# Swapping side chains in a minibinder for a DUF7344 protein

The starting design is a helical minibinder of 94 residues, and its target is a DUF7344 domain-containing protein from Haloarculaceae. Modelling gives no reliable picture of how the two sit together.

Target sequence: MVELDRVYRALAAEERRLALACLDHHRQLTLPDLAELVVERQYDTGVAALSGEQLRDTYFRLYHTHIPLLEECGLVQYSQEDDLVAATDRLQTALDSVEENVERLRAFPTDSIGE

Starting binder: SEEEREEVVKDIMEILLGYILRNRKNEAALRRLRSIIENAPSKKEAVRQMLEAIGSDDSELIAALDRIDVTPIFSAAKHLVARRLREAEEARRQ

The predicted pose of the binder on its target:
């Protein structure tokens, strides 16, 4: 399915997976807030200090690469004027479809075939 | 060139975001930045005043503000300062 293939492409990077999880939960975030949450979740920010360089780099990867790809897939909408990213209704449906496919693959009996 | 202007934007953004992160529990510092953001007559003037307030007002950097679009810098600072102050207020209620 072409649409599902695009979703799997979107999930092929850790930062995109983290961004989607944040947006699925919060529904909409400004790009700077999304970047901070992605960095925080990536590094488990208990006592670790985040740097301005880490946050800047994550912001620009989201801006130049990740958000355009996610918007192309229909998973998010980005308003450059407001610097705002919003989850679409399709995001939850897409994540549910991925989970269902993973579950089907796990149910496939590999041990029962002549091994 | 476009690449040179983008590099300046990235440098200024790193400076301001770094300050906000290092001072995330320093409400007085964050309120000073919020006041600049709310009261400056333009986005460029807000960025200039924020750089001055944090001691990063190198003359070459300040002159570069006239050549760049500061909108992403202003937006990032505004939203992160507001979030940090909101989180600090929530923590005090516990």
């Amino acid at each position: 399915m072409v649409e599902l293939d695009r979703v799997y492409r979107a999930l092929a990077a850790e930062e995109r997976r983290l961004a989607l999880a944040c947006l699925d939960h919060h529904r909409q975030l400004t790009l700077p807030d999304l970047a901070e949450l992605v960095v925080e979740r990536q590094y488990d920010t208990g006592v670790a200090a985040l740097s301005g360089e880490q946050l800047r780099d994550t912001y620009f990867r989201l801006y130049h690469t990740h958000i355009p790809l996610l918007e192309e897939c229909g998973l998010v909408q980005y308003s450059q004027e407001d610097d705002l990213v919003a989850a679409t209704d399709r995001l939850q449906t897409a994540l549910d479809s991925v989970e269902e496919n993973v579950e089907r693959l796990r149910a496939f009996p590999t041990d029962s075939i002549g091994e | 060139s476009e690449e040179e202007r983008e590099e300046v934007v990235k440098d200024i953004m790193e400076i301001l975001l770094g300050y906000i992160l290092r001072n995330r529990k320093n409400e007085a510092a964050l309120r000073r930045l919020r006041s600049i953001i709310e009261n400056a007559p333009s986005k460029k003037e807000a960025v200039r005043q924020m750089l001055e307030a944090i001691g990063s007002d190198d003359s070459e950097l300040i002159a570069a503000l006239d050549r760049i679009d500061v909108t992403p810098i202003f937006s990032a600072a505004k939203h992160l300062v507001a979030r940090r102050l909101r989180e600090a207020e929530e923590a005090r209620r516990q």

All structures and outcomes here are computed, not measured, with each effect judged from a predicted interface. Every mutant is made from the best design so far, the parent sequence, and compared with it. Swaps always refer to the binder.

## K10W, L21N and L80N

Probably, K10W, L21N and L80N leave the binder holding the target less tightly. Helix 1 trades a lysine for a bulky tryptophan, while helices 1 and 5 each lose a leucine. Asparagine is a poorer helix former, which may matter, but neither design docks clearly enough for contacts to explain the result.

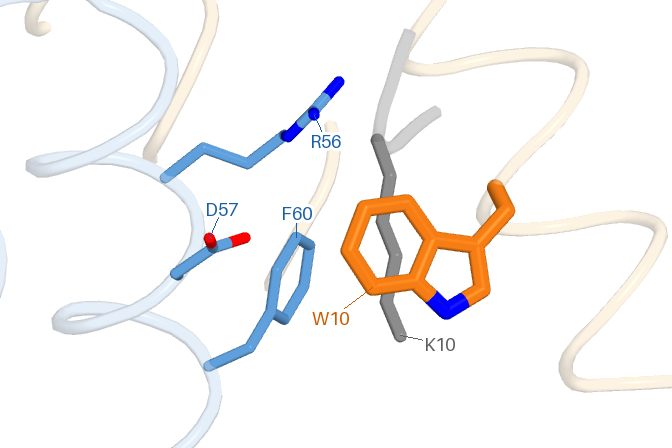
K10W with target R56, D57 and F60, showing the old side chain in gray, the new in orange and target residues in blue. These views use one predicted model apiece and draw its polar contacts as dashes; some don't hold up in repeat predictions, and the text doesn't count them.

## E14L and R83K

The E14L, R83K mutant should bind less avidly than the parent sequence. An acid in helix 1 turns hydrophobic, and a positive side chain in helix 5 gets shorter. With the binder's placement still uncertain, the cause is unclear.

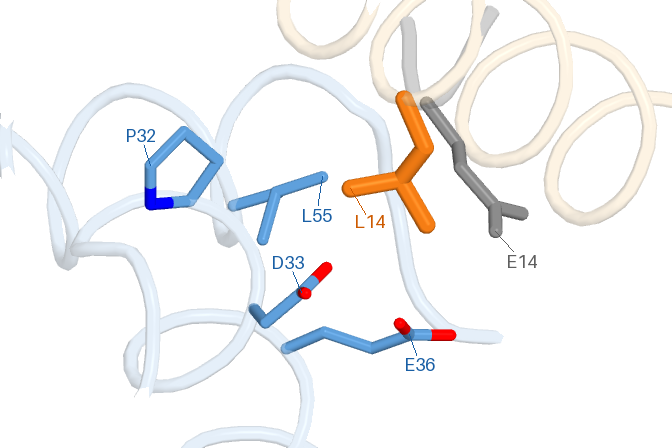
E14L with target P32, D33, E36 and L55, the old binder laid onto the new pose.

## L21R and H79R

With L21R and H79R, predicted binding is weaker than for the parent sequence. Helices 1 and 5 each gain a long, positive arginine, but there are no dependable contacts to compare.

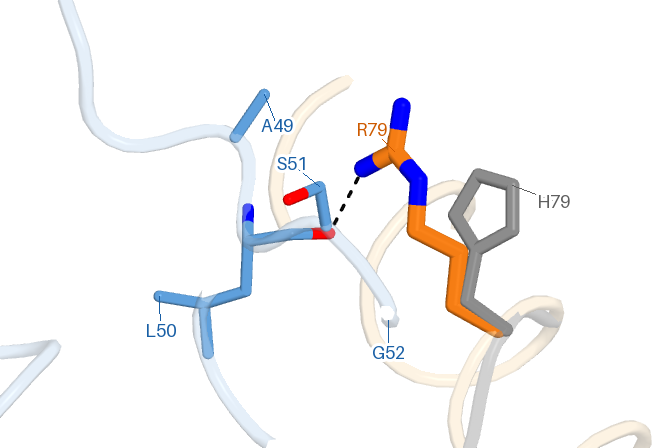
H79R with target A49, L50, S51 and G52, the old binder laid onto the new pose.

## K10E and E14G

The likely outcome of K10E and E14G is a tighter binder, and a defined pose appears. On helix 1, E10 makes a backbone hydrogen bond with target R56 and rests against target F60, while G14 just brushes target G52 and R56.

A negative side chain plausibly suits the neighborhood of that arginine better than lysine does, and glycine may let the helix approach more closely. Neither swap can be credited alone. Both enter the parent sequence.

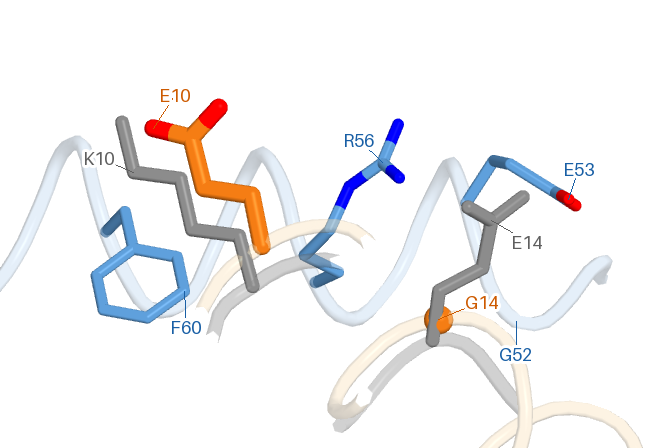
E14G and K10E with target G52, E53, R56 and F60.

## E6R, P72E and R84D

E6R, P72E and R84D probably loosen binding a great deal. In the parent sequence, E6 on helix 1 grazes target H64. On helix 5, P72 grazes target Y59 and R84 forms a salt bridge with target E36. The mutant has no settled pose, perhaps partly because aspartate at 84 turns that attraction into repulsion.

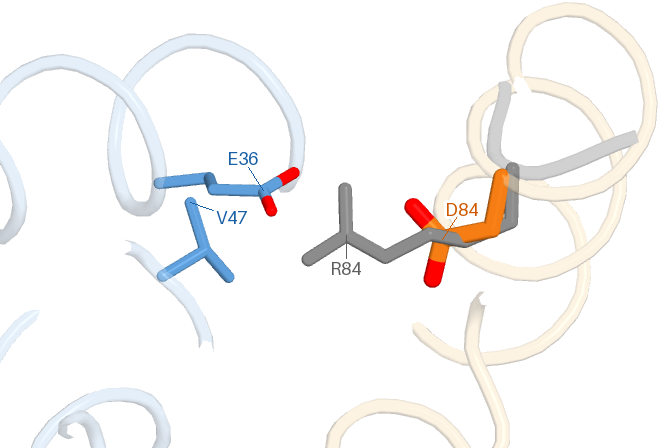
R84D with target E36 and V47, the mutant laid onto the parent's pose.

## L21V and R24E

The L21V, R24E mutant should bind far less avidly than the parent sequence. Binder L21 nestles against target L50, S51 and L55, and R24, in the following loop, leans on target V47. After the swaps, docking is uncertain. Valine may lack leucine's reach, and the reversed charge may suit this acidic target poorly.

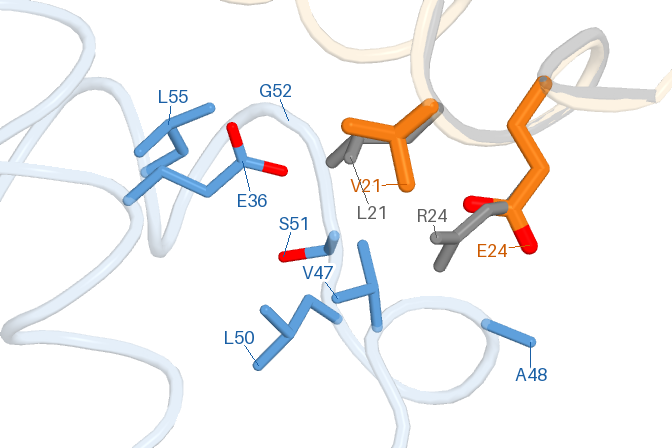
L21V and R24E with target E36, V47, A48, L50, S51, G52 and L55, overlaid on the parent's pose.

## E4R, L21K and H79R

With E4R, L21K and H79R, modelled binding is much weaker. E4 on helix 1 has no consistent partner, but L21 meets the target's two leucines and H79 lies against target T30 and P32. Putting charges on those uncharged surfaces may be why the mutant cannot be placed reliably.

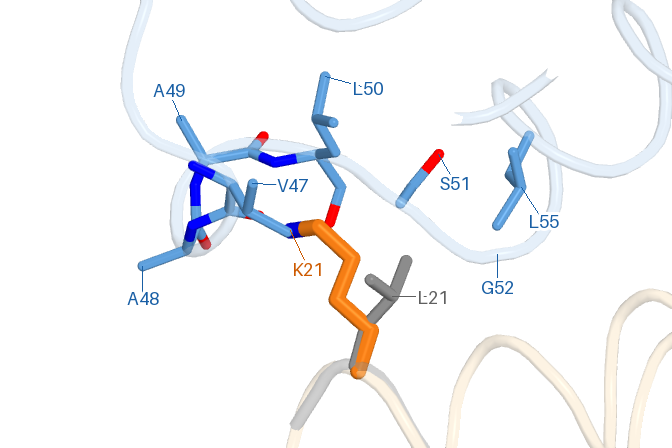
L21K with target V47 through G52 and L55, overlaid on the parent's pose.

## D11W and G18S

For D11W and G18S, the likely result is a far looser binder. These helix 1 positions make only glancing contact in the parent sequence, D11 with target R56 and G18 with target G52, yet the mutant loses its clear pose. Both swaps add bulk, so there may be little spare room here.

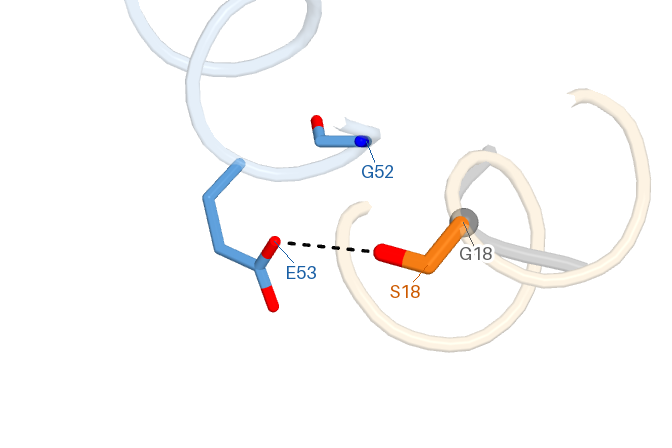
G18S with target G52 and E53.

## L21F, S75E and R84D

L21F, S75E and R84D probably leave a much weaker grip. They alter three contacts at once: L21 against the target's leucine patch, a hydrogen bond from S75 on helix 5 to target D83, and the R84 salt bridge to target E36. No dependable arrangement replaces them. In the old pose, both new acids would face target acids, making repulsion a reasonable guess.

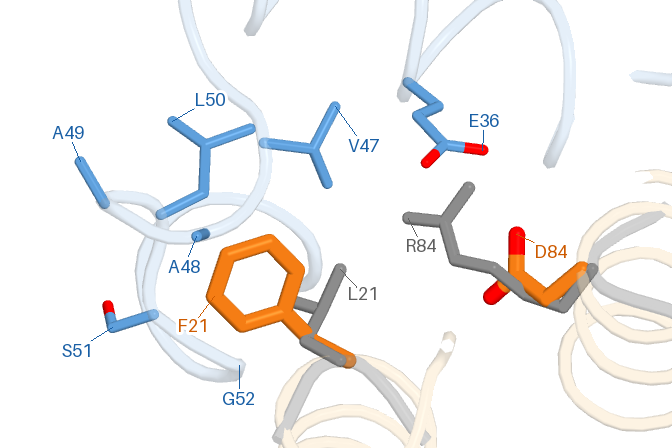
L21F and R84D with target E36 and V47 through G52, overlaid on the parent's pose.

## M13D, G14H and H79L

The M13D, G14H, H79L mutant should bind far less avidly. Binder M13 fits against target R56, Y59 and F60, a largely aromatic surface that ought to suit flexible methionine better than short, charged aspartate. Histidine at 14 may crowd target G52 and R56, and leucine at 79 changes the shape offered to target T30 and P32. The resulting pose is too uncertain to separate these effects.

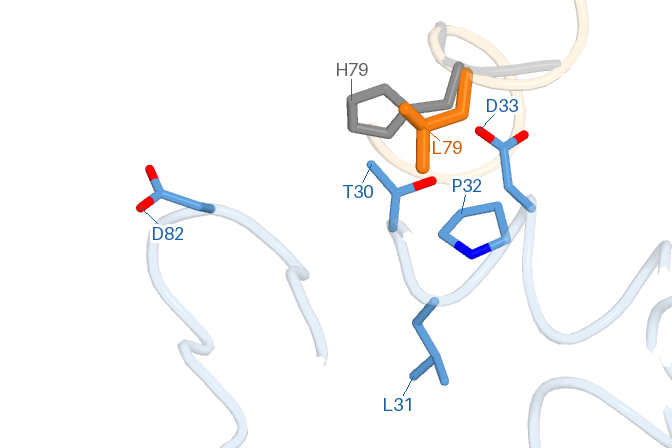
H79L with target T30, L31, P32, D33 and D82, overlaid on the parent's pose.

## D11W and R24W

With D11W and R24W, computed binding falls far below that of the parent sequence. Large, rigid rings replace the aspartate skimming target R56 and the arginine beside target V47. They may be hard to accommodate, though the mutant yields no trustworthy contacts to confirm it.

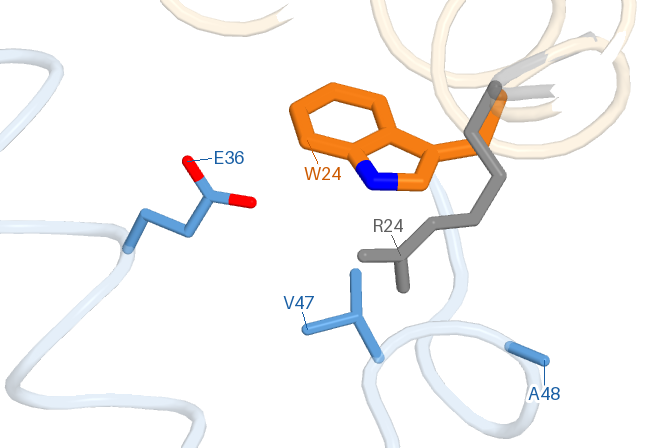
R24W with target E36, V47 and A48, overlaid on the parent's pose.

## G18F and L21M

The likely outcome of G18F and L21M is much looser binding. Methionine keeps position 21 hydrophobic, as target L50 and L55 would seem to prefer, yet docking becomes unclear. Phenylalanine may not fit where binder G18 passes target G52, or leucine's exact shape may matter.

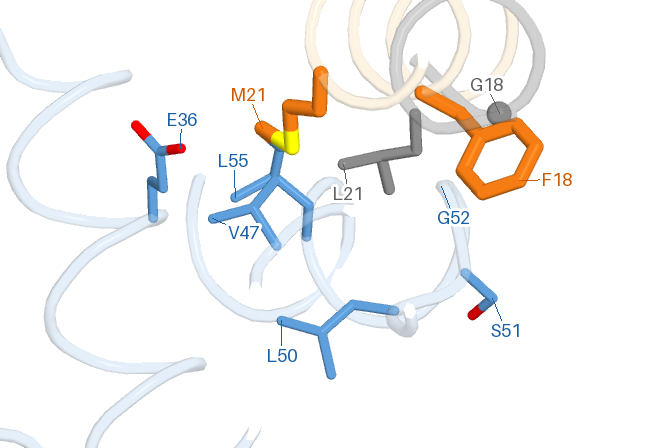
L21M and G18F with target E36, V47, L50, S51, G52 and L55.

## G18S, R24L and L80Q

G18S, R24L and L80Q probably weaken binding sharply. Besides changing the residues next to target G52 and V47, they put a polar amide where binder L80 covers target P32 and E36. The mutant has no clear placement. Crowding at 18 and lost hydrophobic contact at 80 are both plausible causes.

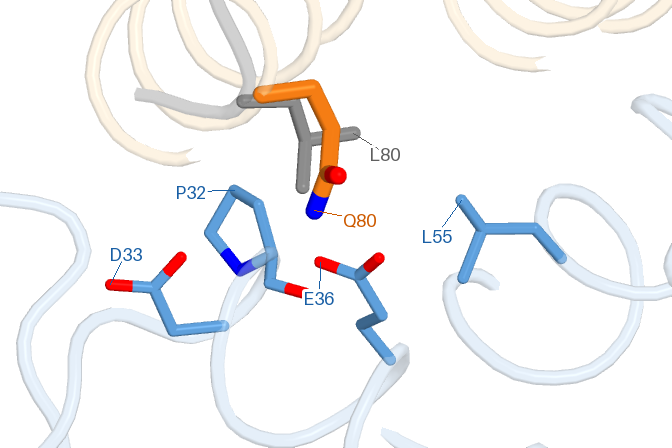
L80Q with target P32, D33, E36 and L55, overlaid on the parent's pose.

## R24N and A76R

The R24N, A76R mutant should hold the target far less firmly. On helix 5, little A76 sits directly against target P32, where arginine may be too large. Asparagine at 24 may also fall short of target V47. The pose again becomes unreliable.

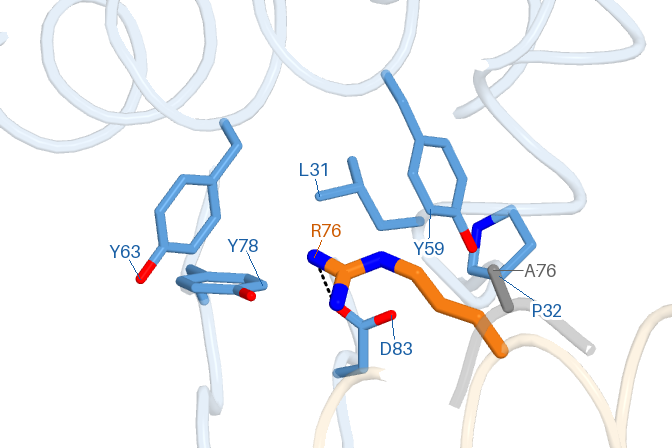
A76R with target L31, P32, Y59, Y63, Y78 and D83.

## L21N and L80W

With L21N and L80W, predicted binding is much weaker than for the parent sequence. Asparagine is a short, polar substitute beside target L50 and L55, and tryptophan may overfill leucine's place against target P32 and E36. No convincing new fit emerges.

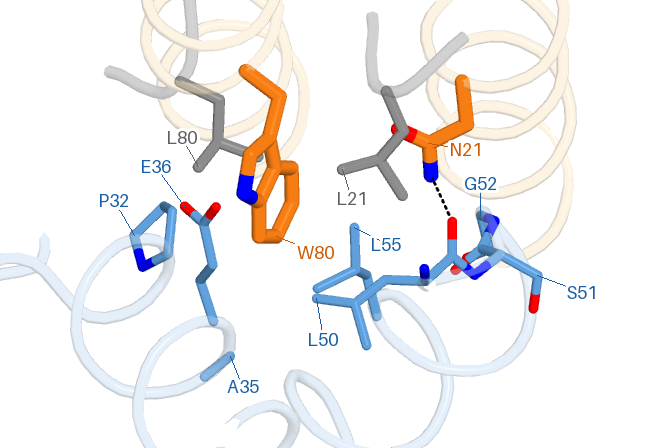
L21N and L80W with target P32, A35, E36, L50, S51, G52 and L55.

## D11E, S56P and P72H

For D11E, S56P and P72H, the likely result is a far tighter binder. Where P72 only grazes target Y59, H72 hydrogen bonds to it and settles against target Y59, F60 and Y63. Histidine's polar, aromatic ring seems well matched to that cluster.

E11 touches target R56 as lightly as D11 does, and binder loop position 56 has no lasting target contact before or after. Elsewhere, binder L17 gains contact with target R56. The contacts suggest P72H matters most, but it is not tested alone. All three swaps join the parent sequence.

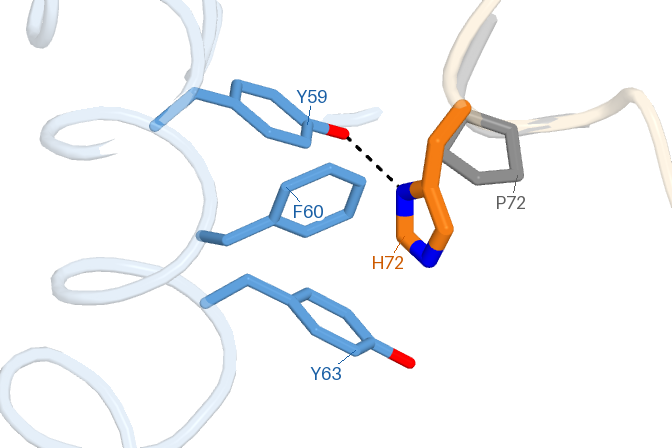
P72H with target Y59, F60 and Y63.

## E10R and H72D

E10R and H72D probably leave the binder far less tightly bound. Binder E10 lies against target R56 and shares a backbone hydrogen bond with it, so arginine here could bring like charges together. Aspartate at 72 removes the ring that meets the target's aromatic cluster. Either could explain why the pose is no longer well defined.

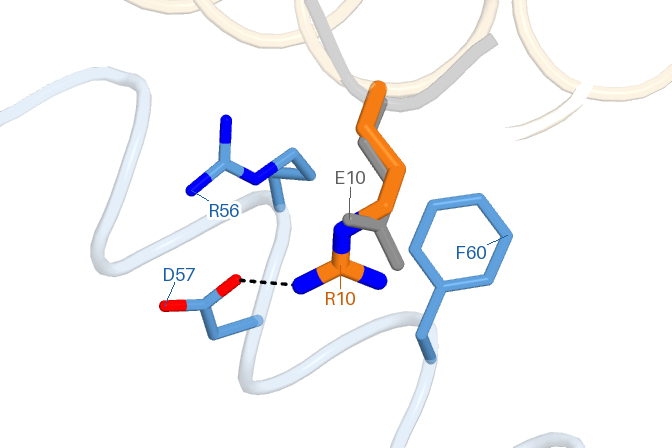
E10R with target R56, D57 and F60.

## The resulting design

The best design carries K10E, D11E, E14G, S56P and P72H. It is predicted to bind far better than the start, through a confidently modelled interface on helices 1 and 5.

Final binder: SEEEREEVVEEIMGILLGYILRNRKNEAALRRLRSIIENAPSKKEAVRQMLEAIGPDDSELIAALDRIDVTHIFSAAKHLVARRLREAEEARRQ

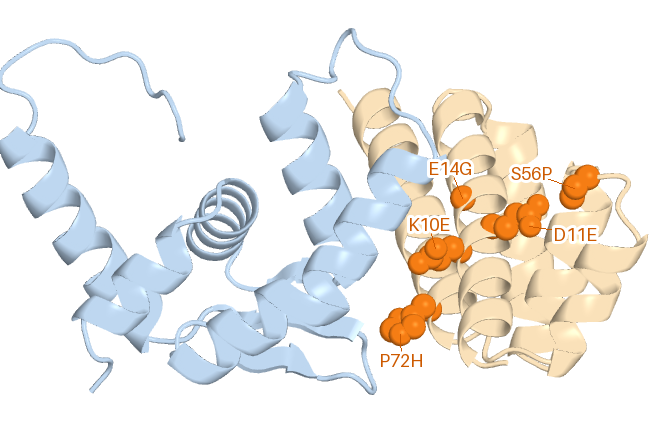
The whole final complex, with the target in pale blue, the binder in pale orange and side chains that differ from the start as orange spheres.

## What this target wants

Every mutant combines swaps, so preferences at single positions are inferences. On binder helix 1, the predictions favor glutamate at 10 beside target R56, followed by a hydrophobic stripe: M13 against target R56, Y59 and F60, L17 against target L55 and R56, and L21 against target L50, S51 and L55. Glycines at 14 and 18 appear to leave room near target G52.

On helix 5, they favor histidine at 72 for the target's aromatic cluster and a small hydrogen bond donor, S75, for target D83. Compact A76, the H79 ring and hydrophobic L80 gather around target P32. Binder R83 and R84 supply positive charge for salt bridges with target E36, and R83 also lies along target D33 and L37.

The predictions disfavor designs with acids at binder positions 13, 72, 75 or 84, positive charge at 10, or extra bulk at 14, 18 or 76. They also favor leaving L21, R24, H79 and L80 alone, since every mutant that replaces one of them is predicted to bind more weakly.